# Substitutions in a nanobody against a Nif11 domain-containing protein

The target was a Nif11 domain-containing protein from Katanobacteria.

Target sequence: MSDQNVQKLVTYITENSQYSLNQLESASLKAGYTAEEFNVAIEKIDKPSTESSALQNSDHETDTGLSKE

Starting nanobody, numbered sequentially along the chain: QVQLQESGGGLVQAGGSLRLSCAASGSTDRIISMGWYRQAPGKQRELVAVIRRASIEYADSVKGRFTISRDNAKNTVYLQMDSLRPEDTAVYYCNARALYGIVLDYWGQGTQVTVSS

Folding the sequences together gives this model.
Amino acid sequence: MSDQNVQKLVTYITENSQYSLNQLESASLKAGYTAEEFNVAIEKIDKPSTESSALQNSDHETDTGLSKE
Amino acid sequence: QVQLQESGGGLVQAGGSLRLSCAASGSTDRIISMGWYRQAPGKQRELVAVIRRASIEYADSVKGRFTISRDNAKNTVYLQMDSLRPEDTAVYYCNARALYGIVLDYWGQGTQVTVSS
């Protein structure tokens, strides 16, 4: 699995909040990404502070122990 | 905007089973994960289970006893809780995480689960 492809999808999905996730997945498949790459990108968005020490946002941790992003 | 409605909590004897349900309504097309958290008196809210598009995660304390599942047609997630223990006593909260530029958390009102010894 290409780490660069997953990171490109993370950026793409995050920057295109005007579209549904189904629309973004369809577009990514048309562009040659795999469903697995799309799903891994979603997982990274859901758990960036748990699975990576590199935080991508300002840590909007206003809730308790499981943080937003 | 996502609204979550939990159901299925109650009182059960140790060793028993309960099934929690959480129905999501509103703008559900941006939901990236759904799950269950619990909070016992005097403790912090802790993860129980989360279901994503291609993965499921459980807290170590519930592995083998609890099962999360999802019905995509109904936008509903379930938590099957088997082999319940008094330590599972808590308010259980449904969570949905949605991507609207940033990840936003949505929470239900909570449902009480009480496991008597």

All structures and binding effects here were predicted by computation, not measured.

## Around target D46 and I42

The first design combined S55G in CDR2 with R97Y in CDR3. Versus the running best, then the starting nanobody, it was predicted to be the weaker binder. Binder S55 had hydrogen-bonded to target E43, while binder R97 had formed a salt bridge with target D46 and a hydrogen bond to its backbone. Tyrosine cannot replace that charge pairing, a plausible cost, but the variant gave no reliable pose to inspect.

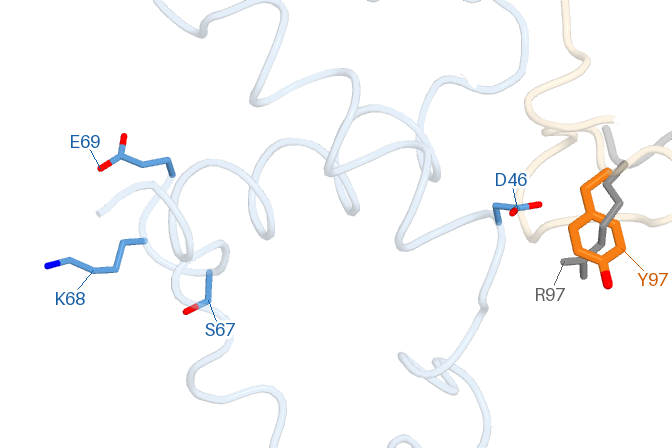
R97Y near target D46, with the old side chain gray, the new one orange and target residues blue. Each close-up shows one of several predicted models, with close polar atoms joined by dashes; only those that persist from model to model count as bonds in the text.

The change to R30V, I32K and R53F hurt predicted binding. Binder R30 had hydrogen-bonded to the backbone of target S17 and Y19, and binder I32 had rested against target I42, I45 and D46. Binder R53 had paired with target E25, hydrogen-bonded to N39 and lain against I42. Losing the arginines' polar contacts or placing lysine beside isoleucines could each have been costly; the model could not place this variant with confidence.

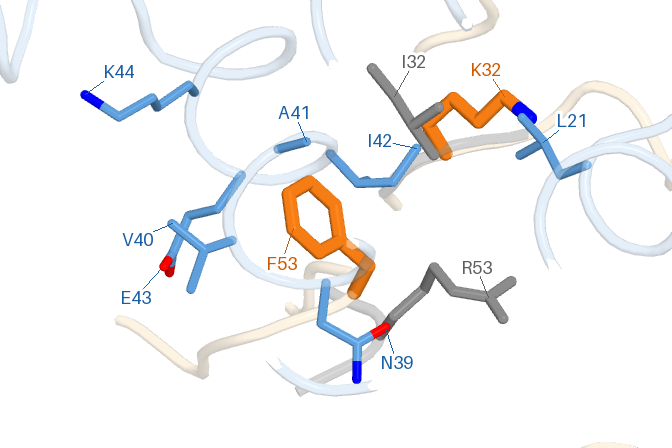
R53F and I32K laid onto the earlier pose, near target L21, N39 and I42.

Within the binder, I32T, R52H and E57D together decreased the computed affinity. Binder R52 had formed a salt bridge with target D46, and binder E57 with target K47. Histidine is shorter and mostly neutral, aspartate has less reach than glutamate, and threonine offers target I42 and I45 less nonpolar surface. Any of these might have mattered, but again no dependable pose emerged.

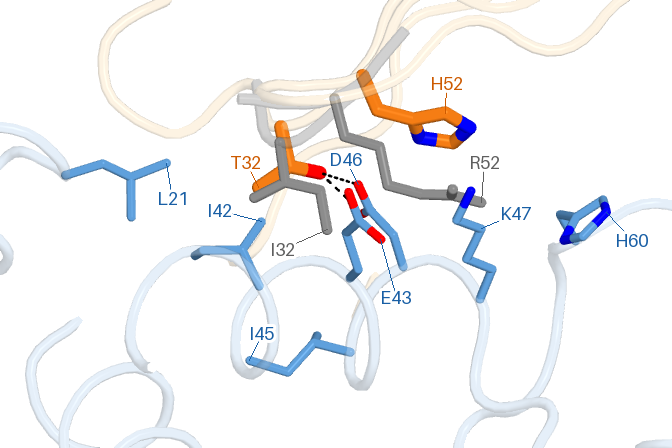
I32T and R52H near target I42, E43, I45, D46 and K47.

## The patch at target L21 and F38

Taken alone, R53W was predicted to make the nanobody bind far more tightly than the running best. Tryptophan gave up the salt bridge to target E25 but kept a hydrogen bond to N39 and spread across L21, F38, N39 and I42. Covering this largely nonpolar helical surface was probably worth more than the charge pair.

Binder R30 also rearranged, trading its hydrogen bond to the target backbone at S17 for bonds at I13 and N16, and reaching L21. R53W was carried forward.

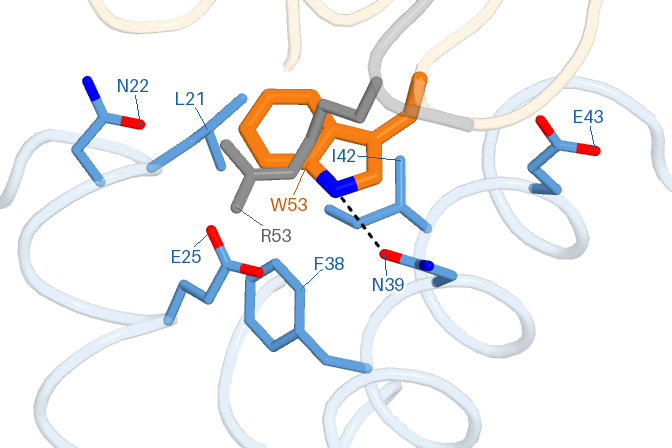
R53W among target L21, E25, F38, N39 and I42.

## CDR1 and CDR3 against the target helices

In the presence of I32Y, S33R and A54Q, modelled binding appeared diminished. Binder Y32 kept isoleucine's contacts with target I42 and D46 and added a hydrogen bond to D46, while binder R33 turned serine's hydrogen bond with that aspartate into a salt bridge. Binder Q54 stayed against target N39, its backbone now bonding there instead of to target E43. However, binder W53 left target N39 for N22 and E25, which may have offset the new bonds.

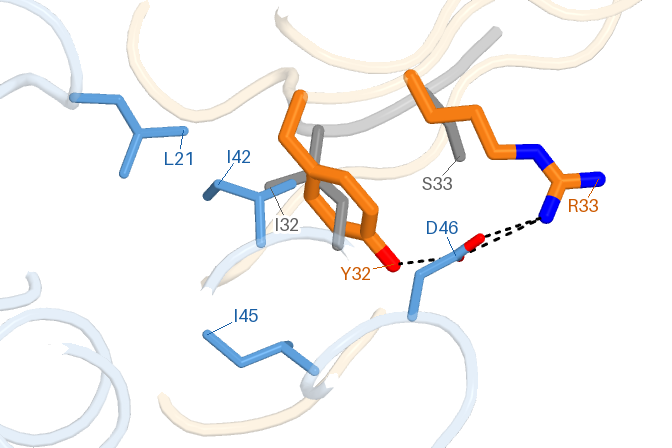
I32Y and S33R beside target L21, I42, I45 and D46.

The binder with only I32Y added was expected to bind far less avidly than the running best. Tyrosine again hydrogen-bonded to target D46, but the nanobody shifted: binder S33 lost its own bond to D46, and the backbone of binder A54 lost its bond to target E43. In this background, accommodating the larger ring apparently cost more than its hydroxyl returned.

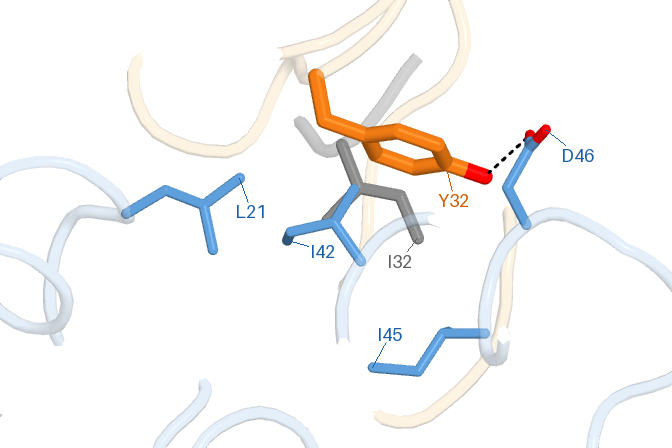
I32Y beside target L21, I42, I45 and D46.

Versus the running best, the design with I32Y and S33R was predicted to be the weaker binder. The deficit was smaller than with I32Y alone, suggesting that the long arginine could hold target D46 where serine had let go. Binder W53 still exchanged its hydrogen bond to target N39 for one to E25. Omitting A54Q made no evident difference to the outcome.

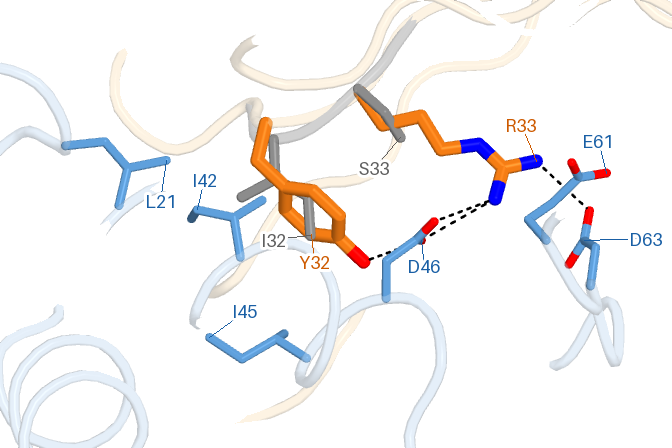
I32Y and S33R near target I42 and D46, with the old binder laid onto the new pose.

The change to I32Y, S33R and L99V helped predicted binding greatly. It differed from the preceding design only by L99V, so valine made the difference in this background. Binder L99 had touched target I13 and I45; in a shifted pose, V99 kept both and also reached L21, while binder Y32 and R33 still engaged target D46.

A smaller side chain touching more of the target suggests that it let the surfaces settle together better. L99V was never tried alone, and all three substitutions joined R53W in the running best.

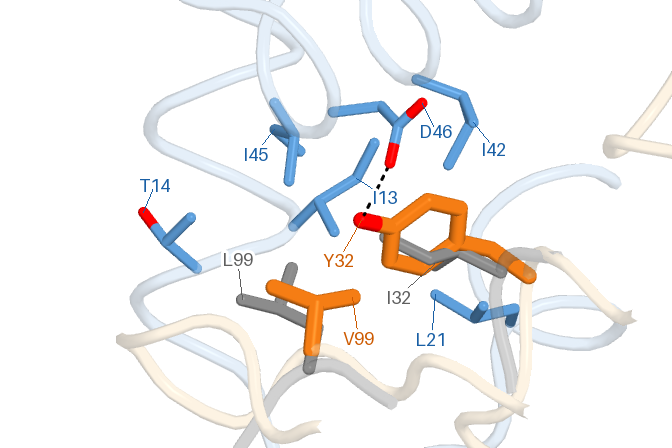
I32Y and L99V near target I13, L21, I45 and D46, with the old binder laid onto the new pose.

## Along the acidic helix and the target loop

Within the binder, R52Y, I56Y and V99S sharply decreased the computed affinity. Binder R52 had by now been bridging target E43 and D46, whereas tyrosine only lay against D46 and hydrogen-bonded to it. Binder S99 scarcely grazed target I13 and I45, and binder position 56 made no lasting contact before or after. Lost charge pairing and lost nonpolar packing probably both contributed.

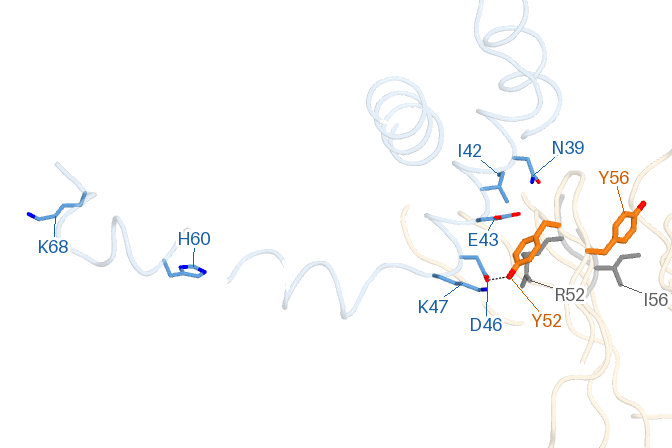
R52Y and I56Y with target N39, E43, D46 and K47.

Taken together, A54F, I56Y and E57Q gave a design predicted to bind less tightly than the running best. Binder F54 added contact with target A35 and a backbone hydrogen bond to N39, while binder Y56 again found no partner. Binder Q57 lost the salt bridge to target K47 and the pose moved, but the contacts did not single out a cause.

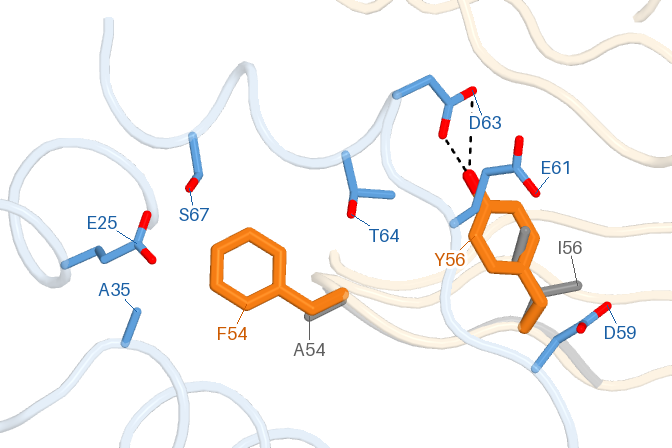
A54F and I56Y with target E25 and A35, the old binder laid onto the new pose.

With R30N and Y32I present, modelled binding appeared greatly diminished. Binder R30 had hydrogen-bonded to the target backbone at I13, N16 and Y19 and leaned on S17 and L21; the shorter asparagine bonded only at S17 and Y19. Binder I32 touched more nonpolar residues than tyrosine but could not hydrogen-bond to target D46, and binder V99 came away from target L21 and I45. Either substitution might have unseated that packing.

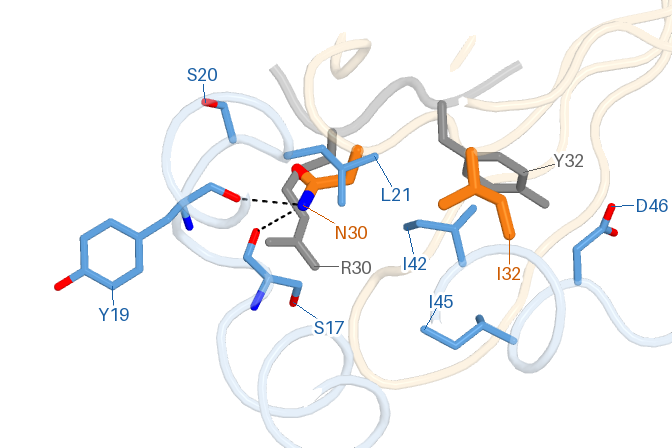
R30N and Y32I near target S17, Y19, L21, I42 and D46.

The binder with D29L, R33S and R52Y was expected to bind far less avidly than the running best. Binder D29 had sat against target S20, with a main-chain hydrogen bond to L21, and both arginines had paired with target D46. No trustworthy pose was found, so the loss of positive charge facing the acidic helix was only a likely explanation.

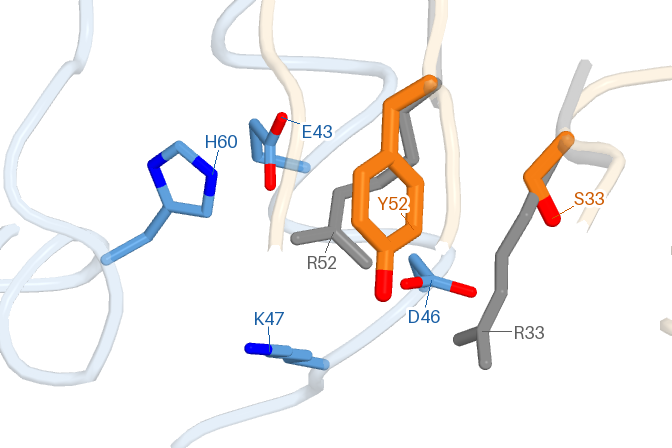
R52Y and R33S laid onto the earlier pose, near target E43, D46 and K47.

## CDR2 beside target N39 and E43

Versus the running best, the A54Q design was predicted to be about as good a binder. Glutamine kept alanine's contact with target N39, and its backbone gained a hydrogen bond to that residue as the pose shifted. Such a bond may merely replace one to water. The running best kept alanine.

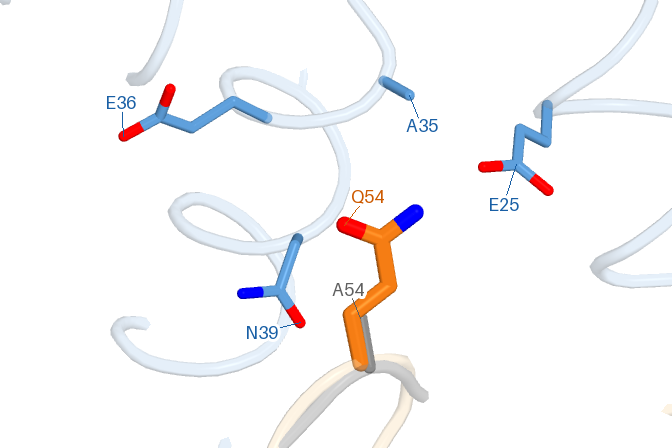
A54Q near target A35, E36 and N39, with the old binder laid onto the new pose.

The change to R52A, S55L and G101V hurt predicted binding. Binder A52 lost the salt bridges to target E43 and D46, and binder L55 lost serine's hydrogen bond to E43. Binder V101, like the glycine, only brushed target T14. Removing the arginine seemed the likeliest cost, although it was not isolated.

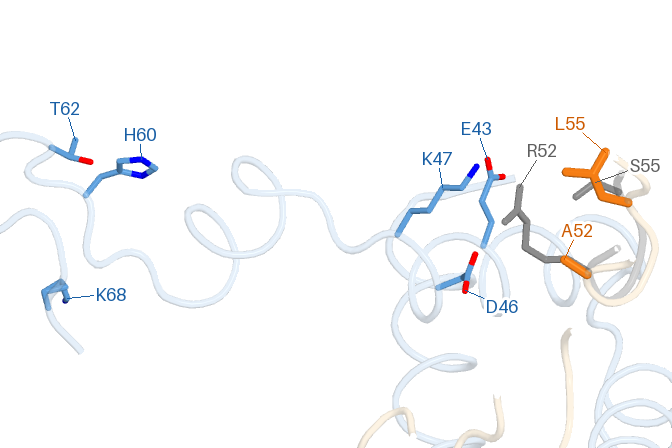
R52A and S55L near target E43, D46 and K47.

Within the binder, I31V and R52Q greatly decreased the computed affinity. Binder position 31 only grazed target L21 with either side chain. Binder Q52 lay against target I42 and D46 without arginine's salt bridges, and as the pose moved, binder A54 and S55 lost target N39 and E43, respectively. This suggested that R52 helped hold CDR2 against the helix, though I31V could have contributed.

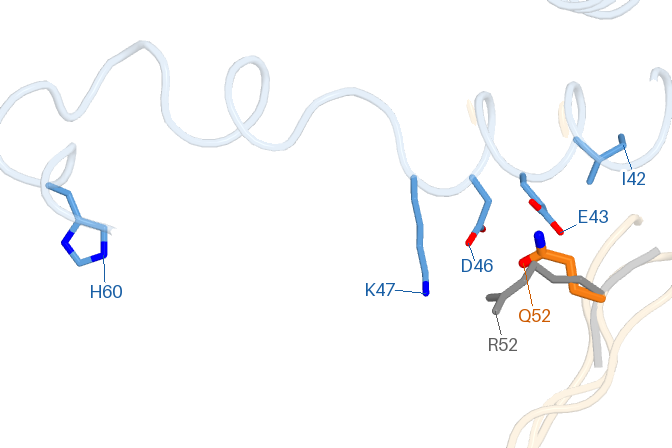
R52Q beside target I42, E43, D46 and K47.

Taken as a pair, A54Q and S55G were predicted to make the nanobody bind more tightly than the running best. Binder G55 gave up the hydrogen bond to target E43, and binder E57 lost its salt bridge to target K47. In exchange, binder Q54 hydrogen-bonded to the backbone of target A35 as well as engaging N39, and binder W53 regained its packing against target N39.

Since A54Q alone had been neutral, S55G made the difference here, perhaps by letting the turn flex into a better position. Its earlier loss had come alongside R97Y and without the glutamine. Both substitutions were kept.

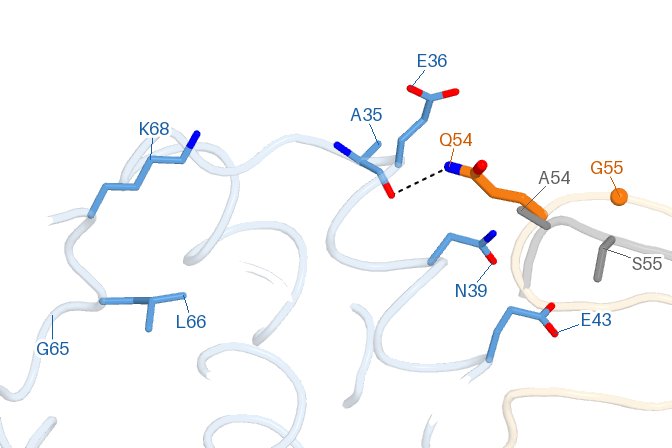
A54Q and S55G near target A35, E36, N39 and E43.

## The whole interface

The best design overall carried I32Y, S33R, R53W, A54Q, S55G and L99V. It was predicted to bind far better than the starting nanobody, through a confidently modelled interface.

Final sequence: QVQLQESGGGLVQAGGSLRLSCAASGSTDRIYRMGWYRQAPGKQRELVAVIRWQGIEYADSVKGRFTISRDNAKNTVYLQMDSLRPEDTAVYYCNARAVYGIVLDYWGQGTQVTVSS

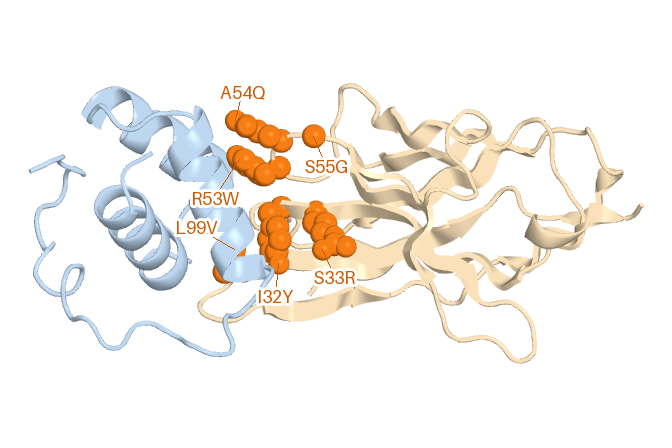
The final complex, with the target pale blue, the binder pale orange and the substituted side chains as orange spheres.

Against this target, the predictions favored well-fitted nonpolar side chains flanked by positive charge. The clearest gains were tryptophan at binder position 53, covering target L21, F38 and I42, and compact valine at binder position 99, against target I13, L21 and I45. Along the acidic helix, they favored binder R33 and R97 facing target D46, and binder R52 facing target E43. Binder D29 and R30 held the target backbone in and beside its loop. The case for retaining binder D29, R30, R52 and R97 rested on designs with several substitutions.

Other preferences depended on company. Binder Y32 was favored only alongside R33 and V99, and binder Q54 brought a gain only with G55. The predictions argued against designs that stripped out the arginines at binder positions 30, 33, 52 or 97, put a small polar residue at 99, or enlarged 32 without adjusting the residues around it.